Researcher: The target is an OB domain-containing protein from Thermofilum, with this sequence: MEIVLDAYLKVRVSEITLESIVSEGPNYYLVVSWKGLKLKTRKVCTVGFVESVSEGSRFTDVILGHEGALVLVRVWPDRSVHDSVAGISAGDAVKVLGTLRVFREQVYISPLVLRKVRPEYISEFVRRIEGDREAIFASLVERMPAGENTLKAGKSI

The starting minibinder is: QELTFKERFDIKFDFLKRTKGSEFKDDLELIIYVFNYLLTNPYDHTEEELHAIHNNGPEEERLDRRRQRELEDDDGGGGRRRR

Predicted structure:
Amino acid sequence: MEIVLDAYLKVRVSEITLESIVSEGPNYYLVVSWKGLKLKTRKVCTVGFVESVSEGSRFTDVILGHEGALVLVRVWPDRSVHDSVAGISAGDAVKVLGTLRVFREQVYISPLVLRKVRPEYISEFVRRIEGDREAIFASLVERMPAGENTLKAGKSI
Amino acid sequence: QELTFKERFDIKFDFLKRTKGSEFKDDLELIIYVFNYLLTNPYDHTEEELHAIHNNGPEEERLDRRRQRELEDDDGGGGRRRR
């Protein structure tokens, strides 16, 4: 079962990969699989530690790391979020909300929000990812008609 | 005491099903509406984050497309995509 969302879905950095993205017209969608449920979104919310900040003439690149994975956050100078970059340094824990783009086969987040968080927030965020997905799964299983609910039938392994 | 995501979902779904159920094609459409509502709610985000979400989304998309197009134009359209 595939659910298309129009909200900033909480995801792990490790889930944001080129292989998990599908292109539909001008949009790039991430597809996350959870217990046979597919959550599809072009908007993401994620957290990580800043690995590097590279200021260039056309944009600033922030590399976020979490759980051994990396994601590129690309900040354009004409965005209000650009002012937030000045307060961010390597080692900081940050939260990002943004849309997904692909350039030269590289996935990046175009941020709407980029801000420092307490490092403890990262583990809290991961628990919220899991809690949200369990609640979404349980709600579908509980409220979909049995003949249309493939999630119950597909849970054999 | 703070309600869980599932508890907030059930309350919102049951209320909308009872009061506005006919506005949705089926229960799946209502379920998805409630998910999107909860993901954009102050339970997950600060007031400043919610302000950004509500006020800047379409403009953000327009600027992203323009900036990516500018990068592609500067790179000559393809010869450097696979370095």
């Amino acid at each position: 079962m595939e659910i298309v969302l129009d909200a900033y879905l909480k995801v792990r950095v490790s889930e944001i990969t080129l292989e998990s993205i599908v292109s539909e017209g001008p949009n790039y969608y991430l597809v996350v699989s959870w217990k046979g449920l597919k959550l599809k979104t072009r908007k993401v919310c994620t957290v990580g530690f800043v690995e590097s900040v590279s200021e260039g003439s056309r944009f600033t690149d922030v590399i976020l790391g979490h759980e051994g994975a990396l994601v590129l956050v690309r900040v354009w100078p004409d965005r209000s979020v650009h002012d937030s970059v000045a307060g961010i340094s390597a080692g900081d824990a940050v939260k990002v909300l943004g849309t997904l783009r692909v350039f030269r086969e590289q996935v990046y987040i175009s941020p709407l929000v980029l801000r420092k968080v307490r490092p403890e927030y990262i583990s809290e965020f991961v628990r919220r990812i899991e809690g949200d997905r369990e609640a979404i799964f349980a709600s579908l299983v509980e409220r979909m008609p049995a003949g249309e609910n493939t999630l119950k039938a597909g849970k054999s392994i | 005491q703070e309600l869980t995501f599932k508890e907030r979902f059930d309350i919102k779904f049951d209320f909308l099903k009872r009061t506005k159920g006919s506005e949705f094609k089926d229960d799946l459409e209502l379920i998805i509406y409630v998910f999107n509502y909860l993901l954009t709610n102050p339970y997950d985000h600060t007031e400043e984050e919610l302000h950004a979400i509500h006020n800047n989304g379409p403009e953000e998309e327009r600027l992203d497309r323009r900036r990516q197009r500018e990068l592609e134009d500067d790179d000559g359209g393809g010869g450097r995509r696979r370095r």

Modeller: All the structures and binding outcomes here are computed predictions, not measurements.

Researcher: For the first step, assess whether Phe5→Ile in the binder damages binding.

Modeller: It doesn't; predicted binding is stable. In the binder's first helix, Phe5 rests against the target's Asp132 and Ala135. The smaller isoleucine only grazes them, but the binder's Phe35 picks up contact with Ala135, which may compensate. The starting design remains the parent, the best so far and the base for the next edit.

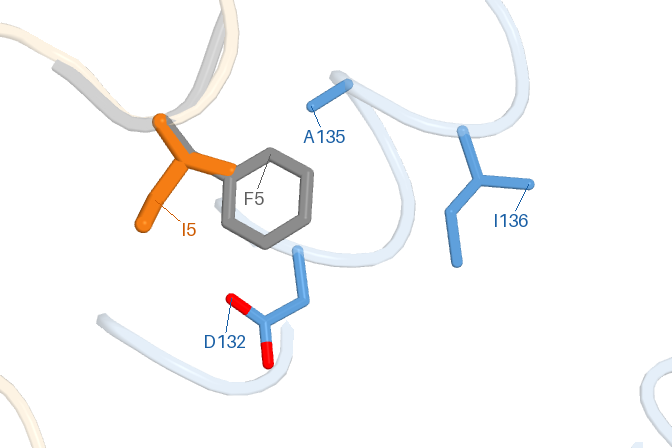
Phe5→Ile beside the target's Asp132 and Ala135, with the old side chain gray, the new one orange and target residues blue. Each close-up shows one of several predicted models, with close polar atoms joined by dashes; only those that persist from model to model count as bonds in the text.

Researcher: What's the binding verdict on Arg67→Gln?

Modeller: Indifferent: no real change is predicted, so the parent stays. Arg67, in the binder's fourth helix, lies against the target's Trp76 and forms a salt bridge with its Asp78. Glutamine keeps the Trp76 contact and hydrogen-bonds to Asp78 and Arg79, so a neutral polar group seems sufficient.

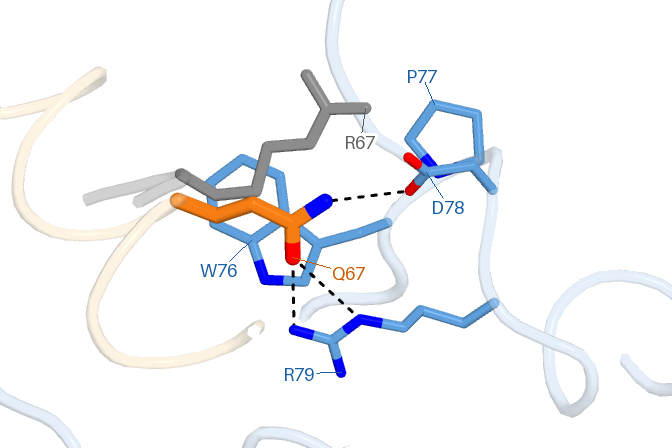
Arg67→Gln with the target's Trp76, Asp78 and Arg79.

Researcher: Does Leu39→Val impair binding?

Modeller: Yes, predicted binding is impaired, and the edit is dropped. Both side chains touch the target's Ala7 from the binder's second helix, but the surrounding packing shifts. The binder's Phe9 loses the target's Arg143 and its Phe35 loses Ser139, while its Ile31 gains both. Valine is shorter and less suited to helices, which may unsettle this patch, though the contacts show no clear cause.

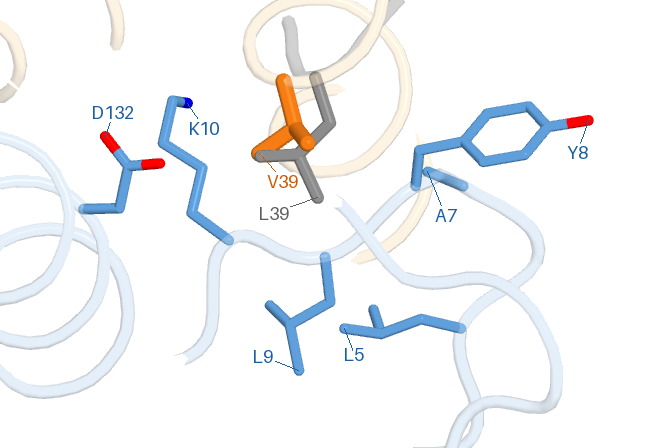
Leu39→Val near the target's Leu5, Ala7 and Leu9.

Researcher: Rank Phe35→Trp plus Arg65→Ala against the parent: which binds more strongly?

Modeller: The parent does, by prediction, and is kept. Phe35, in the binder's second helix, fits against the target's Leu5, Ile136 and Ser139. Tryptophan touches Ala135 and Ile136 but loses Leu5 and Ser139, suggesting that the larger ring fits poorly. Position 65, in the fourth helix, hardly reaches the target with either residue. That makes tryptophan the likelier cause, though the edits aren't separated.

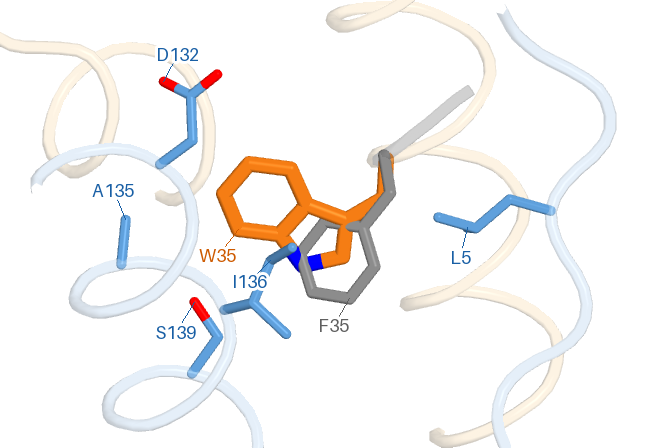
Phe35→Trp among the target's Leu5, Ala135, Ile136 and Ser139.

Researcher: Assess whether Asp74→Gln damages binding.

Modeller: It doesn't; modelled binding holds steady, and the parent stays. At the end of the binder's fourth helix, a salt bridge to the target's Arg58 becomes a hydrogen bond. The charge appears dispensable.

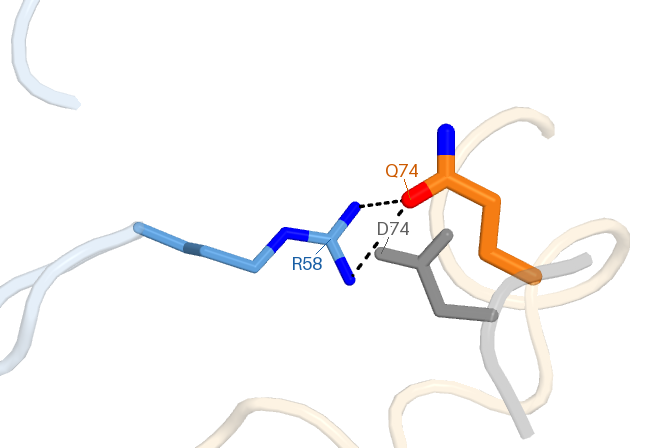
Asp74→Gln beside the target's Arg58.

Researcher: What's the verdict on Glu61→Gln?

Modeller: Indifferent, with no real change expected and no new parent. Glu61, early in the same helix, pairs with the target's Arg42. Glutamine has nearly the same shape and hydrogen-bonds to that arginine, apparently an adequate substitute.

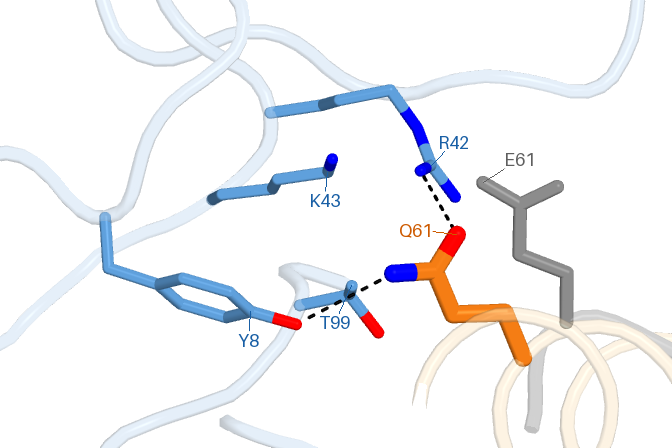
Glu61→Gln beside the target's Arg42.

Researcher: Do Tyr43→His and Glu60→Tyr together impair binding?

Modeller: No; predicted binding is left intact, and the parent stands. The binder's loop residue 43 hydrogen-bonds to the target's Arg128 through its backbone, which histidine preserves. Glu60, in the fourth helix, touches the target's Leu112 and forms a salt bridge with Arg79. Tyrosine gives up the bridge but still lies against both, adding packing on Val81 and hydrogen bonds to Ser80 and the Val81 backbone.

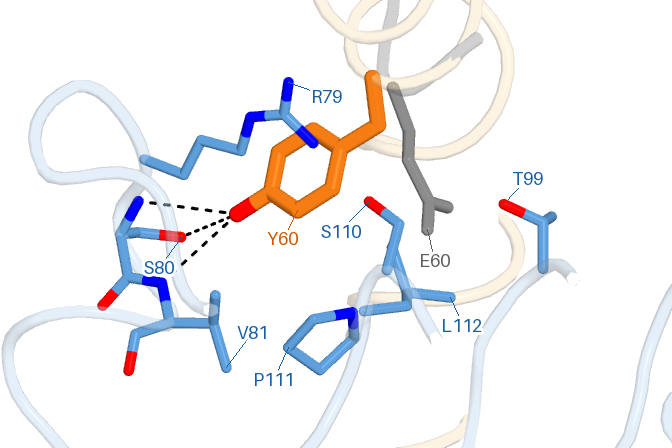
Glu60→Tyr among the target's Arg79, Ser80, Val81 and Leu112.

Researcher: Rank Asp75→Leu against the parent.

Modeller: They look equivalent in the prediction, so the edit isn't kept. Just past the binder's fourth helix, Asp75 touches the target's Phe103 and pairs with its Arg104. Leucine packs against both, and that nonpolar contact may offset the lost salt bridge.

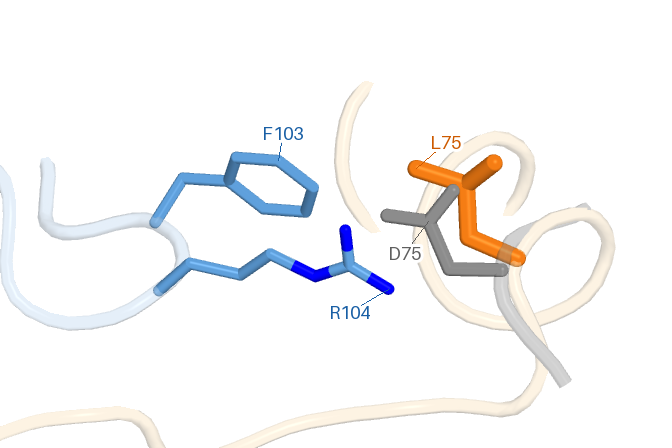
Asp75→Leu with the target's Phe103 and Arg104.

Researcher: Assess whether Leu63→Pro damages binding.

Modeller: It doesn't; computed binding is stable, and the parent is unchanged. Leu63 leans on the target's Arg79, whereas proline makes no lasting contact. Other contacts rearrange: the binder's Glu61 loses its bridge to the target's Arg42, and the backbone of the binder's Arg62 bonds to the target's Arg101. Proline usually strains a helix, but may be tolerated this near the start of the fourth.

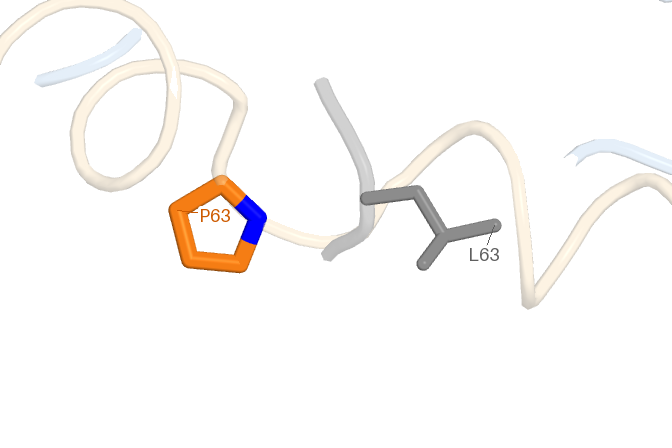
Leu63→Pro with the old binder laid onto the new pose, and no target residue close enough to draw.

Researcher: What's the verdict on Glu60→Tyr alone?

Modeller: Indifferent: predicted binding hardly moves, and the parent stays. Tyrosine again trades the salt bridge with the target's Arg79 for hydrogen bonds to Ser80 and Val81 and wider packing, now including Pro111. Extra contacts need not improve a design, perhaps because these only repay the lost charge pair.

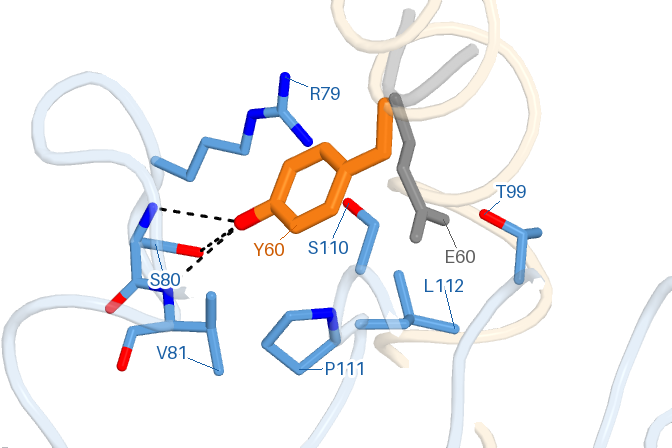
Glu60→Tyr with the target's Arg79, Ser80, Val81, Pro111 and Leu112.

Researcher: Does Pro42→Asp impair binding?

Modeller: No, it improves predicted binding, and this variant becomes the parent. Pro42, in the loop after the binder's second helix, has no persistent target contact. Aspartate forms a salt bridge with the target's Lys10, despite sitting near the like-charged Asp132. The binder's Asp44 meanwhile leaves both of those residues and settles against the target's Tyr121 with a hydrogen bond. The gain may come from the new contact, from freeing the loop of proline, or both.

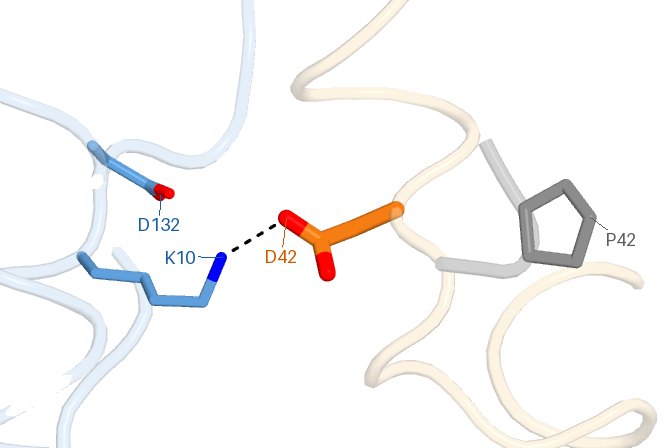
Pro42→Asp near the target's Lys10 and Asp132, with the old binder laid onto the new pose.

Researcher: Rank Ser22→Lys against this parent.

Modeller: Neither is predicted to bind more strongly, so the parent stays. Position 22, in the binder's first helix, makes no steady target contact as serine or lysine, which probably explains the indifference.

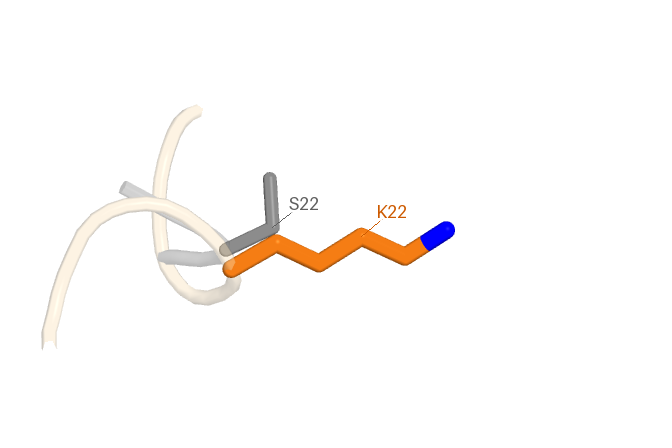
Ser22→Lys, with no target residue near enough to draw.

Researcher: Assess whether Asp42→Ser damages binding.

Modeller: It doesn't; predicted binding is stable, though the parent keeps aspartate. Serine hydrogen-bonds to the target's Lys10 and removes the like charge beside its Asp132, while the binder's Asp44 regains its bridge to Lys10. So the advantage over proline doesn't seem to require a negative charge at 42.

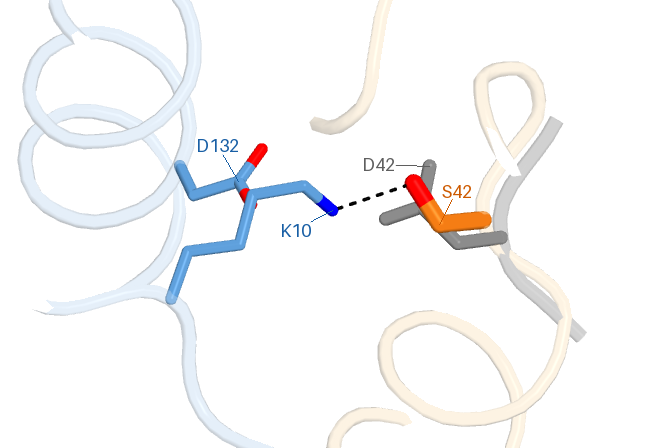
Asp42→Ser near the target's Lys10 and Asp132.

Researcher: What's the verdict on Phe35→Lys with Ala52→Glu?

Modeller: Strongly unfavorable: predicted binding is far weaker, and both are discarded. In this parent, Phe35 packs against the target's Ile136, Ser139 and Leu140. Lysine keeps Ile136 and hydrogen-bonds to Ser139 and the Ala135 backbone, but brings a charge into a largely nonpolar patch. In the binder's third helix, Ala52 touches the target's Leu112, and glutamate puts another charge against Leu112 and Val113. The binder's Asp64 also loses its bridge to the target's Arg79. Either edit could be costly, since shielding a charge from water is unfavorable.

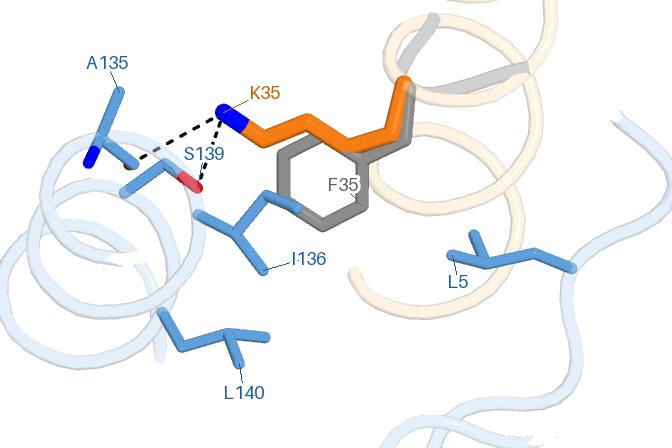
Phe35→Lys among the target's Ala135, Ile136, Ser139 and Leu140.

Researcher: Do Arg65→Tyr and Arg67→Asn together impair binding?

Modeller: No, they improve predicted binding, and both enter the parent. Position 65 goes from brushing the target's Pro26 to brushing its Arg101. Asn67 keeps the contact with the target's Trp76 and replaces the Asp78 salt bridge with a hydrogen bond. The binder's Asn56 and Gln68 gain packing on the target's Leu112 and Phe103 respectively, while a few nearby contacts lapse. Removing two positive charges may suit this arginine-rich surface, but removing one with Arg67→Gln makes no real difference, and neither edit can be credited alone.

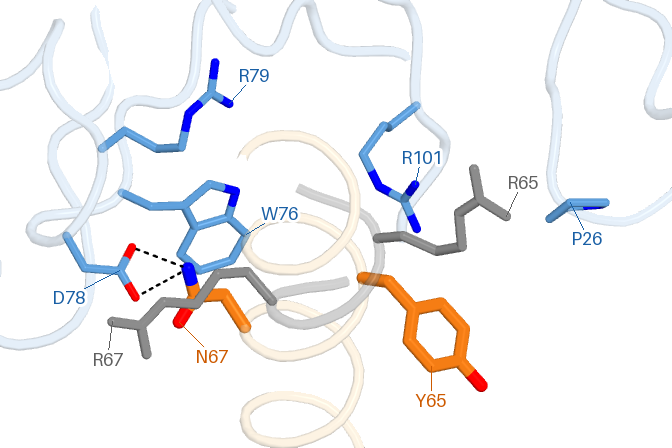
Arg65→Tyr and Arg67→Asn with the target's Pro26, Trp76, Asp78 and Arg101.

Researcher: Rank Asn36→Asp plus Thr40→Asn against this parent.

Modeller: They look equivalent in the model, so neither edit is kept. In the binder's second helix, Asp36 preserves asparagine's packing on the target's Leu5 and Asp6 and its bond to the Asp6 backbone, and adds Ala7. Thr40 only skims the target, whereas Asn40 touches Ala7 and bonds to the backbone of Asp6 and Tyr8. Such bonds may merely replace ones to water.

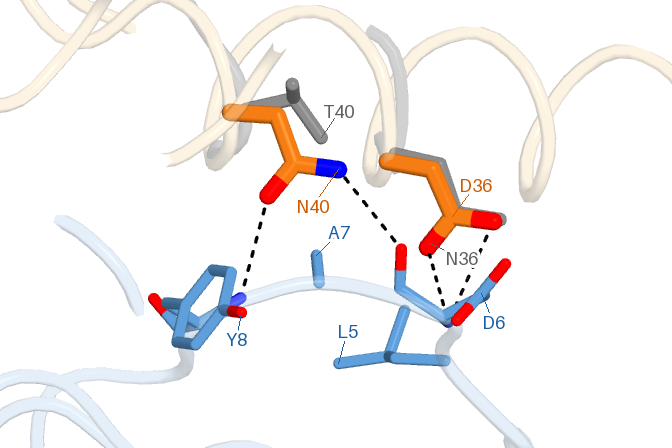
Asn36→Asp and Thr40→Asn along the target's Leu5, Asp6, Ala7 and Tyr8.

Researcher: Assess whether Leu71→Glu damages binding.

Modeller: It does; predicted binding suffers, and leucine stays. From the binder's fourth helix, Leu71 nestles against the target's Phe59 and Phe103. Glutamate touches Trp76 and Phe103 and gains a salt bridge with Arg74, but loses Phe59. The binder's Gln68 also loses the target's Phe103 and Tyr108. This aromatic patch seems to prefer a nonpolar partner, even over a new charge pair.

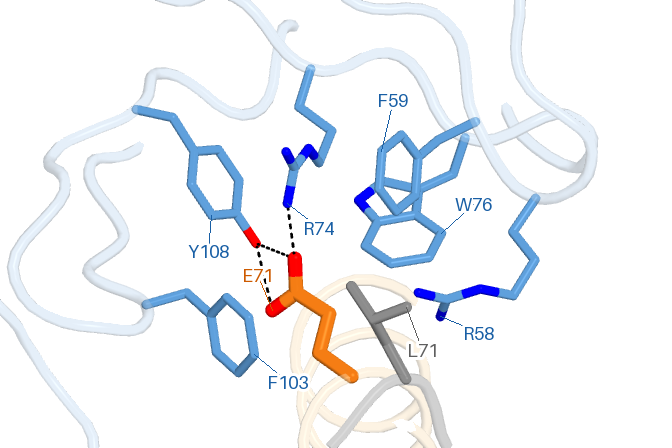
Leu71→Glu among the target's Phe59, Arg74, Trp76 and Phe103.

Researcher: What's the verdict on Leu39→Ile with Glu49→Arg?

Modeller: Unfavorable: predicted binding is weaker, and the parent stays. Isoleucine keeps the target's Ala7 but swaps Leu5 for Leu9. Glu49, in the binder's third helix, touches the target's Val113 and forms salt bridges with Lys95 and Arg115. Arginine holds no steady contact, probably repelled by those positive charges. That is a plausible cause, but isoleucine may contribute, since it branches near the backbone like valine, which also fares worse at 39.

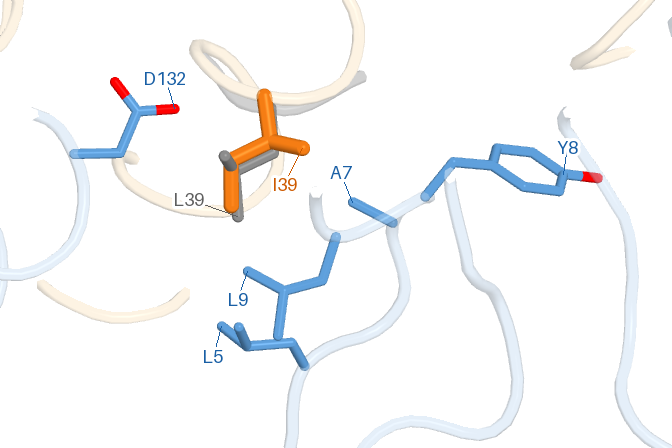
Leu39→Ile near the target's Leu5, Ala7 and Leu9.

Researcher: Which design is best overall?

Modeller: The one carrying Pro42→Asp, Arg65→Tyr and Arg67→Asn. It is predicted to bind far better than the start, with a confidently modelled interface.

Its sequence is: QELTFKERFDIKFDFLKRTKGSEFKDDLELIIYVFNYLLTNDYDHTEEELHAIHNNGPEEERLDYRNQRELEDDDGGGGRRRR

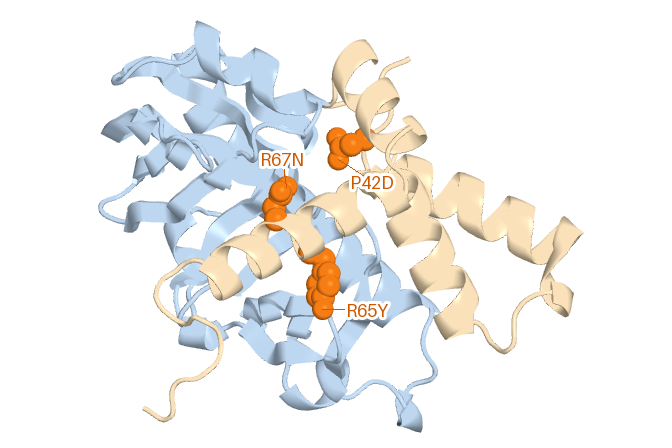
The final complex, with the target pale blue, the binder pale orange and side chains that differ from the start as orange spheres.

Researcher: What does this target want from a binder?

Modeller: The predictions favor well-fitted nonpolar side chains at three binder positions: Phe35 against the target's Leu5, Ile136 and Leu140, Leu39 against its Leu5 and Ala7, and Leu71 against its Phe59 and Phe103. They also favor an acid at 49, facing the target's Lys95 and Arg115, and a small polar residue at 42, facing its Lys10. Tyr65 and Asn67 are favored as a pair. The binder's salt bridges at 60, 61, 74 and 75 each look replaceable.

The predictions argue against valine at 39 and glutamate at 71. They also caution against tryptophan or lysine at 35, isoleucine at 39, arginine at 49 and glutamate at 52, although that evidence comes only from paired edits. Extra polar contacts appear to be a poor trade for disturbing the nonpolar packing.